# Editing a nanobody against a SiaC family protein

A glycine stood out at this site as the lone loop residue in a patch otherwise built from helices, with isoleucines and glutamates nearby. It belonged to our target, a SiaC family regulatory phosphoprotein domain-containing protein from unclassified Bacteroidota. Every structure and binding outcome here was computed, and none was measured at the bench.

The target sequence: MKPLIIEPTFDTPEIVLDKQKGHFSFSGRSMPENPKEFFNPIIEWIDSYMKNPLNETHVIFKLEYFNTVSSRRIMEILEQFSELLNSGNKIKIDWYYEENDLDMKKAGEEFSIIVGIPIETLIVN

The starting nanobody: QVQLVESGGGLVQPGRSLRLSCAASGYTLDPSYRAWYRQAPGKQRELVASILFSGRTYYADSVKGRFTISRDNGKNTVYLQMNSLKPEDTAVYYCNVGREYYWGQGTQVTVSS

The two are predicted to dock like this:
């Protein structure tokens, strides 16, 4: 399965989805001009990954900012990964926030409750 | 205070249908995950079907093609349509919200001649 790697821009996050290395990360700012064009390849890659996932999947979110449309897409991505729990696979989600960005910390906590998966909120070093 | 109320269980003959309902109220954040689990006597509770806010569904292999999960977000209610019922479907069916968070009291479904 080929990795999906998207370089960051000011308005779009860096995406690294690599099954062979076991690396799954989303970092930077998310306010894409065309949200469907940006997120659809990511959602499709994750759907393909779910057909034969790793025993343990570790996903890292290190987002500085995301708008409302991106919030809905992030929730959809988290829901996709939550399906690992249906088959007994392990999932670990790390959600990073800047020490003075308590709104970002709260967002990670709310996603955990809404999606029904454990999310660990961690301060960016 | 979160409350889950299941209804629609009963005694039916093989090959018949039942529709379970689960009405939910009282949570501050509306969890995406809605599911039906079942537990037969002497067995572990098993996931039967689930549905997410996105509309994504899951079905256990034993019920695929016979059972359908659906939700009515306006009524905060999830349904399980159970067609072509078999004796092995006999169990207490539990409504679940948020995976580990909230469970109903259960409704008995008995499929017997």
């Amino acid at each position: 399965m080929k990795p999906l790697i998207i370089e960051p821009t000011f308005d779009t996050p860096e995406i690294v989805l690599d099954k062979q290395k076991g690396h799954f990360s989303f970092s930077g700012r998310s306010m894409p001009e065309n949200p469907k064009e940006f997120f659809n390849p990511i959602i499709e890659w994750i759907d393909s990954y779910m057909k034969n996932p790793l025993n343990e999947t570790h996903v890292i979110f290190k987002l500085e900012y995301f708008n409302t449309v991106s919030s809905r897409r992030i929730m959809e991505i988290l829901e996709q990964f939550s399906e690992l729990l249906n088959s007994g696979n392990k999932i670990k989600i790390d959600w990073y926030y800047e020490e003075n960005d308590l709104d970002m910390k709260k967002a990670g906590e709310e996603f955990s409750i809404i999606v029904g998966i454990p999310i660990e909120t961690l301060i960016v070093n | 205070q979160v409350q889950l109320v299941e209804s629609g269980g009963g005694l039916v003959q093989p090959g018949r249908s039942l529709r379970l309902s689960c009405a939910a109220s009282g949570y501050t954040l509306d969890p995406s995950y809605r599911a039906w689990y079942r537990q037969a006597p002497g067995k572990q509770r098993e996931l039967v079907a689930s549905i997410l806010f996105s509309g994504r569904t899951y079905y256990a292999d034993s019920v695929k093609g016979r059972f359908t999960i659906s939700r009515d977000n306006g009524k905060n209610t999830v349904y399980l349509q159970m067609n072509s019922l078999k004796p092995e479907d006999t169990a207490v069916y539990y409504c679940n919200v948020g995976r580990e968070y909230y469970w109903g009291q259960g409704t008995q479904v008995t499929v017997s001649s």

Numbering ran sequentially along each chain, without an antibody scheme. In the starting model, the binder's CDR1 loop met target Glu79, Glu110 and Ile114, while CDR2 faced Asp47, Glu79, Glu83 and Asn86. CDR3 reached target Ser82, Leu85, Asn86, Ile113 and that glycine, Gly116. Each step was made on, and compared with, the best design so far, which we will call the reference.

1. Changing arginine 56 to serine, in CDR2, was predicted to be damaging. The arginine had formed salt bridges with target Asp47 and Glu83, and the variant could not be placed reliably. A short, neutral serine probably had too little to offer those acids.

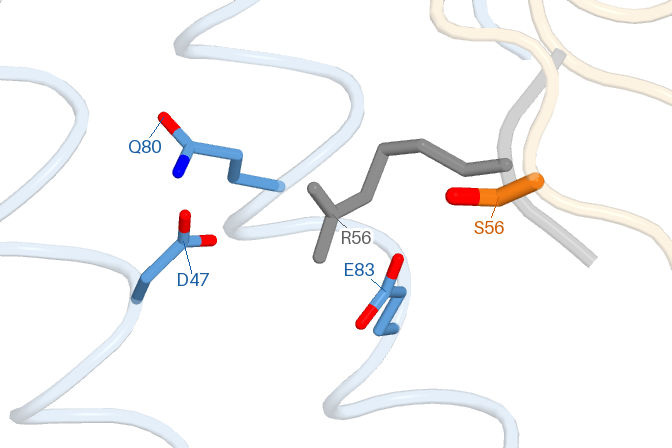
Arginine 56 to serine, with the old side chain in gray, the new one in orange, and target Asp47, Gln80 and Glu83 in blue. In every panel, a dashed line is a polar contact in that particular model; the description keeps to bonds found in a majority of the models.

2. With phenylalanine 53 to isoleucine in CDR2 and tyrosine 101 to phenylalanine in CDR3, the modelled interaction got much weaker. Phe53 had only grazed target Glu79, while Tyr101 had rested on Ile113. The pair removed an aromatic ring and a hydroxyl, and no dependable pose emerged. Either loss could have been responsible.

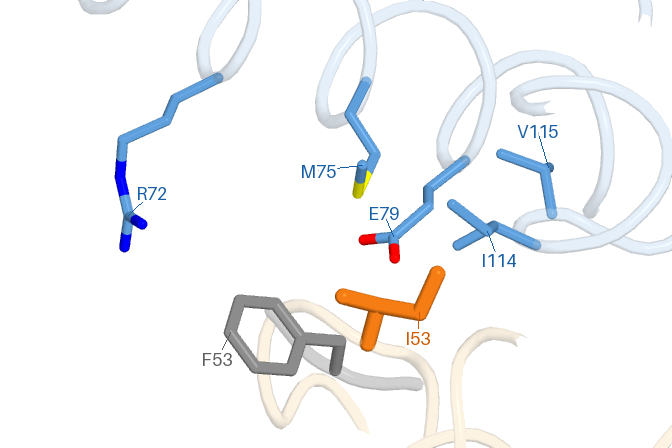
Phenylalanine 53 to isoleucine, overlaid on the earlier pose beside target Met75, Glu79 and Ile114.

3. Arginine 99 to glutamine, in CDR3, was expected to reduce affinity. Arg99 had lain against target Ser82, Leu85 and Gly116, hydrogen bonding to Ser82, Asn86 and the backbone at Ser82 and Gly116. The variant's placement was uncertain, but glutamine, shorter and with fewer donors, probably could not span that network.

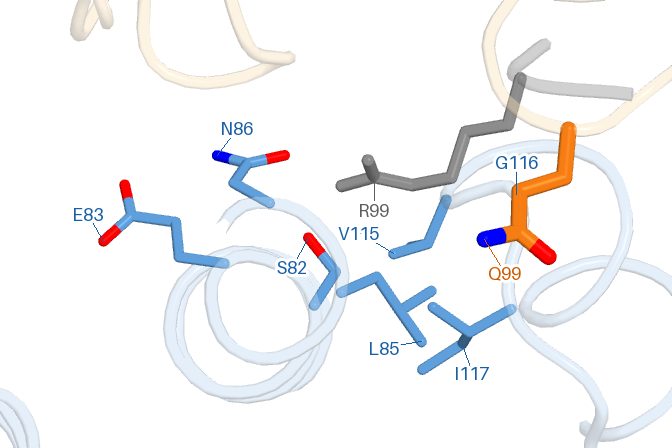
Arginine 99 to glutamine, superimposed on the earlier pose among target Ser82, Leu85, Asn86 and Gly116.

4. Leucine 29 to isoleucine in CDR1 came with serine 50 to threonine in CDR2, and the modelled interaction weakened. Leu29 had leaned on target Glu110, and Ser50 had brushed Asn86. Both replacements branch close to the backbone, which may have been awkward, but there was no trustworthy pose in which to check this.

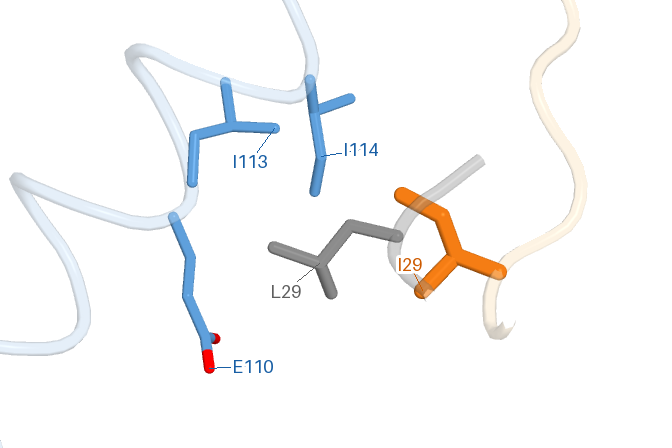
Leucine 29 to isoleucine, laid onto the earlier pose near target Glu110, Ile113 and Ile114.

5. Glycine 98 to glutamate, in CDR3, was predicted to be severely damaging. The glycine had made only glancing contact with target Gly116, and the variant found no convincing position. Having no side chain, glycine fits tight spaces and unusual backbone angles, and the loop may have depended on either property.

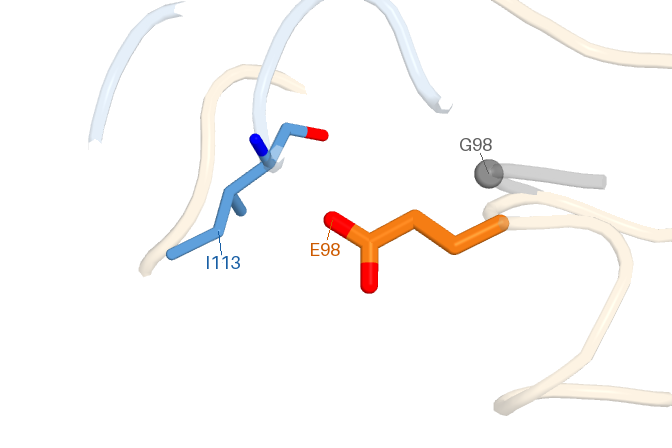
Glycine 98 to glutamate, overlaid on the earlier pose with target Ile113.

6. Back in CDR2, arginine 56 to leucine lowered the expected affinity. Leucine could offer a greasy surface but no salt bridges to target Asp47 and Glu83, and the binding geometry became unclear. Together with the serine result, this suggested that the starting design relied on arginine's charge or reach here.

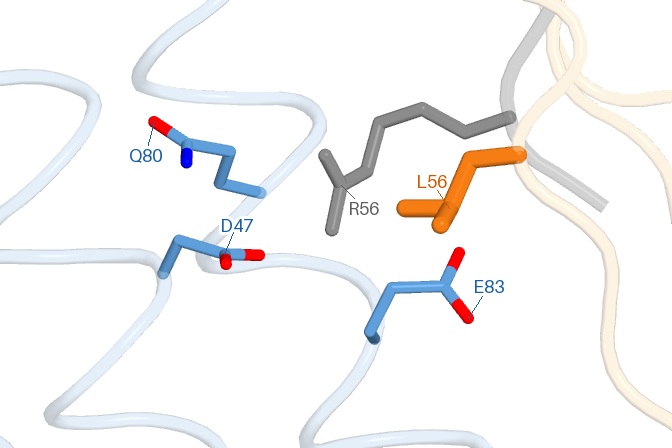
Arginine 56 to leucine, shown with target Asp47, Gln80 and Glu83.

7. Pairing phenylalanine 53 to asparagine with arginine 99 to tyrosine was expected to reduce affinity sharply. No reliable complex was obtained. A rigid tyrosine seemed unlikely to reproduce Arg99's bonds to target Ser82, Asn86 and Gly116, although losing the CDR2 ring near Glu79 could also have contributed.

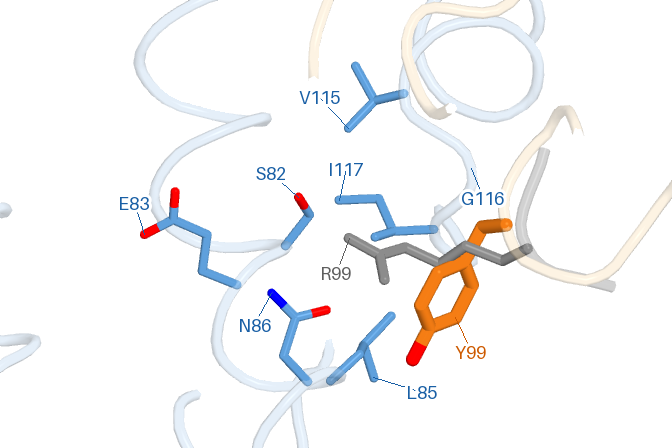
Arginine 99 to tyrosine, placed on the earlier pose beside target Ser82, Leu85, Asn86 and Gly116.

8. Leucine 52 to isoleucine, in CDR2, was predicted to be tolerated, with essentially no change. Both isomers sat against target Glu79. Binder Ser54 lost its hydrogen bonds to that glutamate, and binder Ser32 its packing against Ile114, at no evident net cost. The starting design remained the reference.

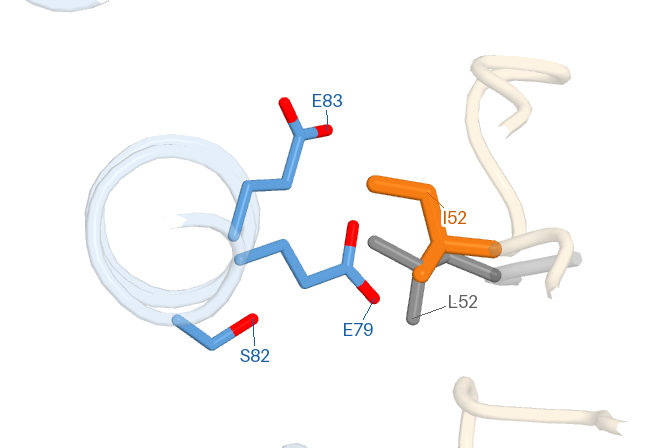
Leucine 52 to isoleucine, facing target Glu79, Ser82 and Glu83.

9. With leucine 52 to arginine, the modelled interaction got stronger. Arginine kept the contact with target Glu79, reached Val115, and hydrogen bonded to Ser82 and the Val115 backbone. Binder Tyr101 also gained contact with target Ser112, while Ser32 and Ser54 lost the same contacts as in the previous step. A long, positive hydrogen bond donor probably suited this acidic neighbourhood better than either hydrocarbon. This design became the reference.

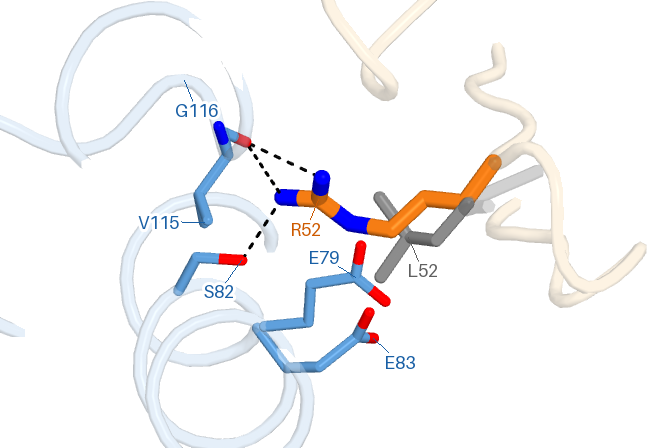
Leucine 52 to arginine, with target Glu79, Ser82, Glu83 and Val115.

10. Glycine 98 to tyrosine brought a large drop in expected affinity. In the new reference, this CDR3 glycine had just skimmed target Ile113 and Gly116. With tyrosine the binder had no well-defined placement, perhaps because the ring needed more room than the loop could give.

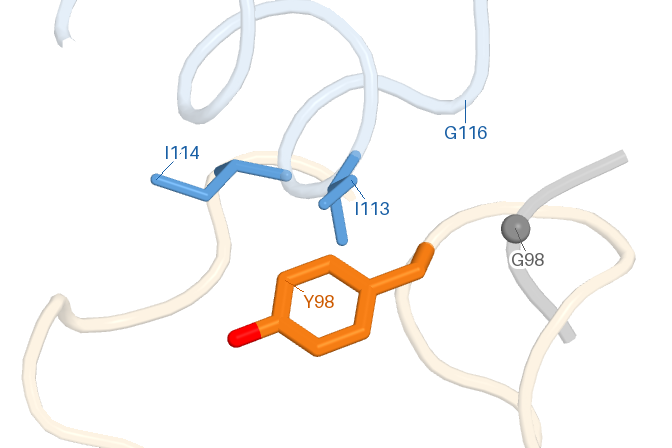
Glycine 98 to tyrosine, near target Ile113, Ile114 and Gly116.

11. Serine 50 to asparagine and glycine 98 to arginine were together predicted to be highly damaging. Ser50 had lightly touched target Asn86, as Gly98 had Ile113 and Gly116, and the variant's pose was doubtful. The edits could not be separated, but the result fitted the idea that position 98 had little tolerance for a large side chain of any charge.

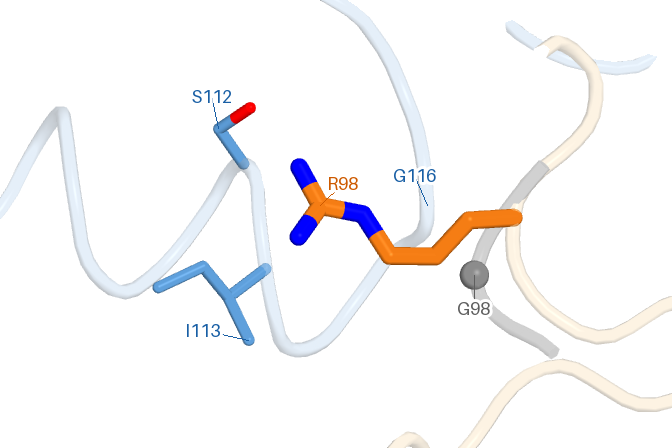
Glycine 98 to arginine, alongside target Ser112, Ile113 and Gly116.

12. Tyrosine 33 to methionine, in CDR1, left the modelled interaction far weaker. Tyr33 had made only faint contact with target Asn86, Ile114 and Val115, too little to explain why the variant could no longer be docked convincingly. Its ring may have supported the binder's own loops in a way that flexible methionine could not.

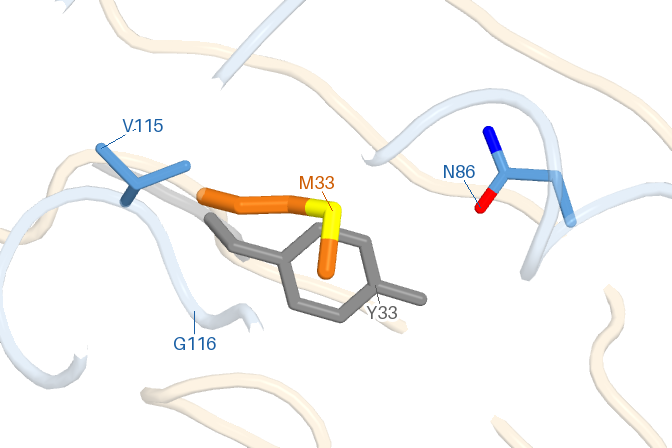
Tyrosine 33 to methionine, superimposed on the earlier pose with target Asn86, Val115 and Gly116.

13. Aspartate 30 to glycine in CDR1, with threonine 57 to leucine in CDR2, was expected to enhance affinity greatly. Asp30 had only grazed target Ile114, and neither Thr57 nor the new residues touched the target steadily. The pose shifted, however. The backbone hydrogen bond with target Ile114 passed from binder Ser32 to Tyr33, Ser32 settled against Ile114, and Tyr33 met Gly116. Binder Leu47, in the framework, left target Asn86, and Arg52 lost its bond to Ser82. The benefit was presumably indirect, perhaps through loop shape, and could not be assigned to either edit alone. Both joined Arg52 in the reference.

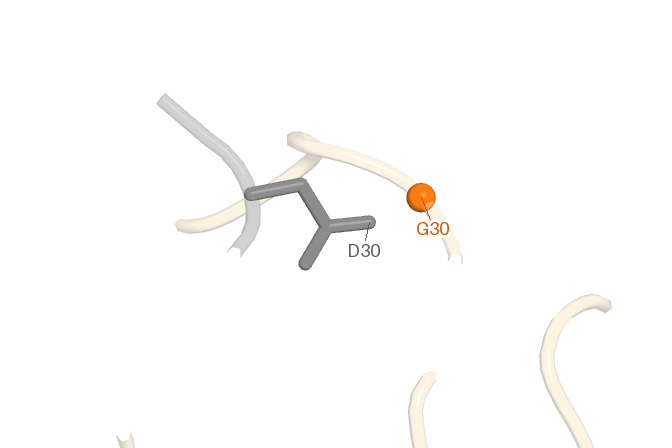
Aspartate 30 to glycine, with the old binder laid onto the new pose and no target residue close enough to draw.

14. Serine 54 to arginine, in CDR2, was predicted to be very damaging. In the current reference, Ser54 had hydrogen bonded to target Glu79 through both backbone and side chain. Arginine lay against Glu76 and Glu79 and formed a salt bridge with Glu76, while binder Phe53 gained packing against Glu79. These additions apparently could not make up for the serine's close hydrogen bonds.

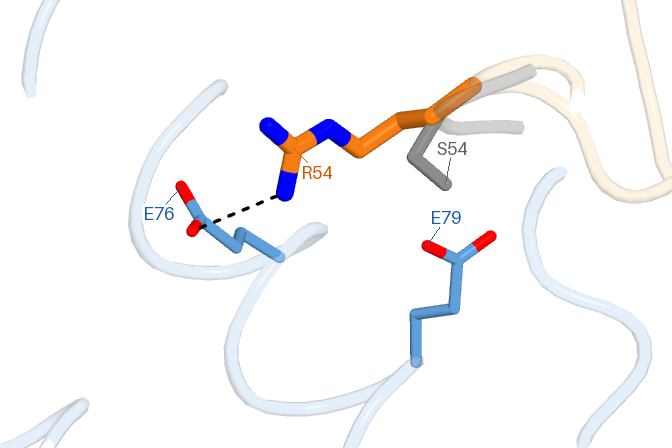
Serine 54 to arginine, beside target Glu76 and Glu79.

15. After phenylalanine 53 to methionine and arginine 99 to methionine, the modelled interaction was much weaker. Phe53 had touched target Met75 and Ile114 and bonded to Glu79 through its backbone, whereas Met53 simply rested on Met75 and Glu79. Met99 kept the packing against target Leu85 and Gly116 but lost the bonds to Asn86 and the Gly116 backbone. Binder Tyr101 also lost a bond to Ser112, though Arg56 gained a salt bridge with Glu83. Lost hydrogen bonding was a plausible cause, with each edit's share unknown.

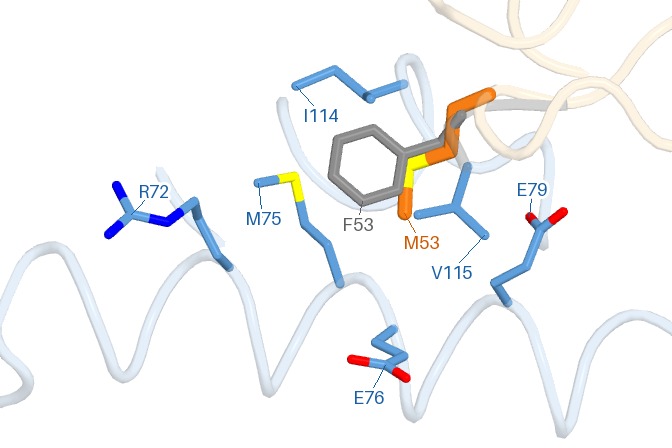
Phenylalanine 53 to methionine, among target Met75, Glu76, Glu79 and Ile114.

16. Two CDR1 edits, leucine 29 to arginine and serine 32 to alanine, were expected to reduce affinity. Leu29 had covered target Glu110, Ile113 and Ile114, and arginine traded that packing for a salt bridge with Glu110. Ala32 still touched Ile114, as serine had. The cost could have come from a bulky charge beside the isoleucines, from the missing hydroxyl, or from both.

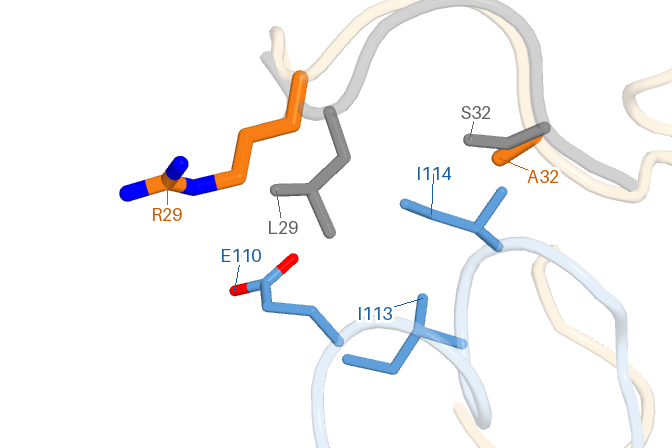
Leucine 29 to arginine and serine 32 to alanine, with target Glu110, Ile113 and Ile114.

17. Arginine 52 to phenylalanine, combined with tyrosine 101 to aspartate, was predicted to be severely damaging. Phe52 lay against target Glu79 and Glu83 but could not keep the salt bridge that Arg52 had by now formed with Glu83. Tyr101 had bonded to target Ser112 and rested on Ser112 and Ile113, whereas aspartate scarcely reached Ile113. New links from binder Arg56 to Glu83 and from Arg99 to the Ser82 backbone evidently did not compensate.

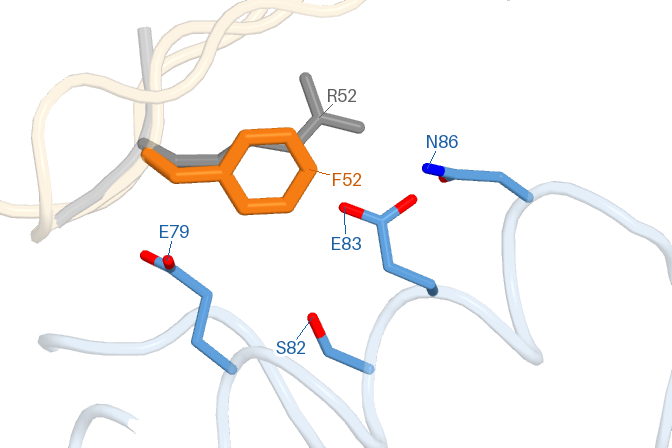
Arginine 52 to phenylalanine, facing target Glu79, Ser82, Glu83 and Asn86.

18. Tyrosine 33 to leucine and arginine 52 to leucine together made the modelled interaction far weaker. Tyr33 had supplied the backbone bond with target Ile114 and contact with Gly116, while Arg52 had engaged Glu79 and Glu83. The variant had no credible pose. Leucine had already been the poorer residue at position 52, and losing the tyrosine ring may have added to the harm.

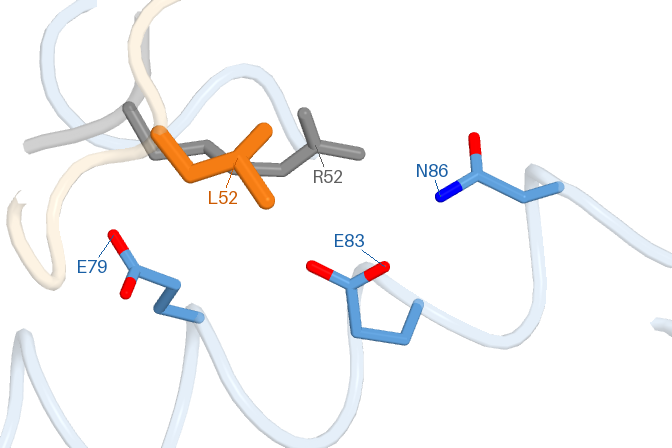
Arginine 52 to leucine, overlaid on the earlier pose near target Glu79, Glu83 and Asn86.

19. Leucine 29 to aspartate, in CDR1, was predicted to be tolerated, leaving expected affinity about level. Leucine's packing against target Glu110, Ile113 and Ile114 disappeared, and aspartate made no lasting contact in its place. That packing therefore seemed dispensable, and its loss alone was unlikely to explain step 16. The reference kept its leucine.

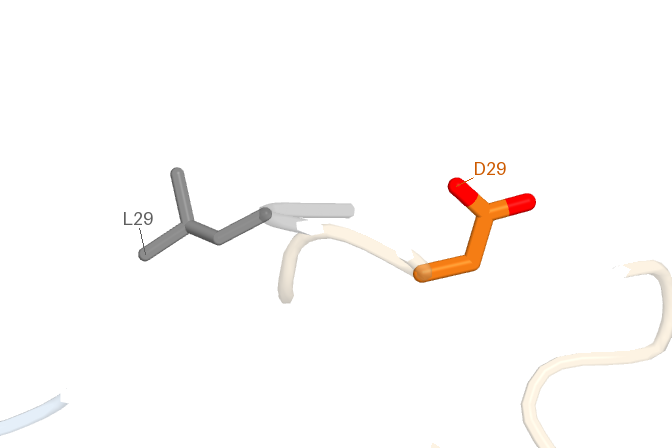
Leucine 29 to aspartate, with the old binder superimposed on the new pose and no target residue near enough to show.

The best design overall came from step 13 and was predicted to bind far better than the start. It carried aspartate 30 to glycine, leucine 52 to arginine and threonine 57 to leucine.

Its sequence: QVQLVESGGGLVQPGRSLRLSCAASGYTLGPSYRAWYRQAPGKQRELVASIRFSGRLYYADSVKGRFTISRDNGKNTVYLQMNSLKPEDTAVYYCNVGREYYWGQGTQVTVSS

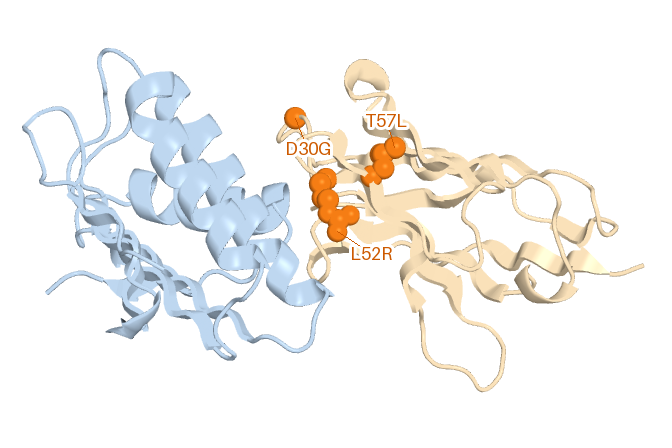
The whole final complex, with the target in pale blue, the binder in pale orange and the side chains that differ from the start as orange spheres.

So what did this target want from a binder? Along its acidic helix, the predictions favored arginine at binder position 52, reaching Glu79 and Glu83, and a small hydrogen bonding serine at 54, facing Glu79. Binder Phe53 spanned target Met75 and Ile114, although it was never edited alone. Binder Arg56 mattered in the starting design but was not among the final contacts.

Around target Gly116, the predictions favored a long donor, Arg99, bonding to Asn86 and the Gly116 backbone, with glycine beside it at binder position 98. They also favored aromatic Tyr33, whose backbone paired with target Ile114. Binder Tyr101 offered a ring and a hydroxyl to the patch at Ser112 and Ile113, though its own contribution was not isolated. Binder Gly30 and Leu57 were favored as a pair without steady target contact, and position 29 could give up its packing.

The edits to avoid, by these predictions, were large side chains at binder position 98, removal of the ring at 33, and replacements that sacrificed the polar contacts at 52, 54 or 99. Even on this acidic surface, a new salt bridge was no guarantee of stronger predicted binding.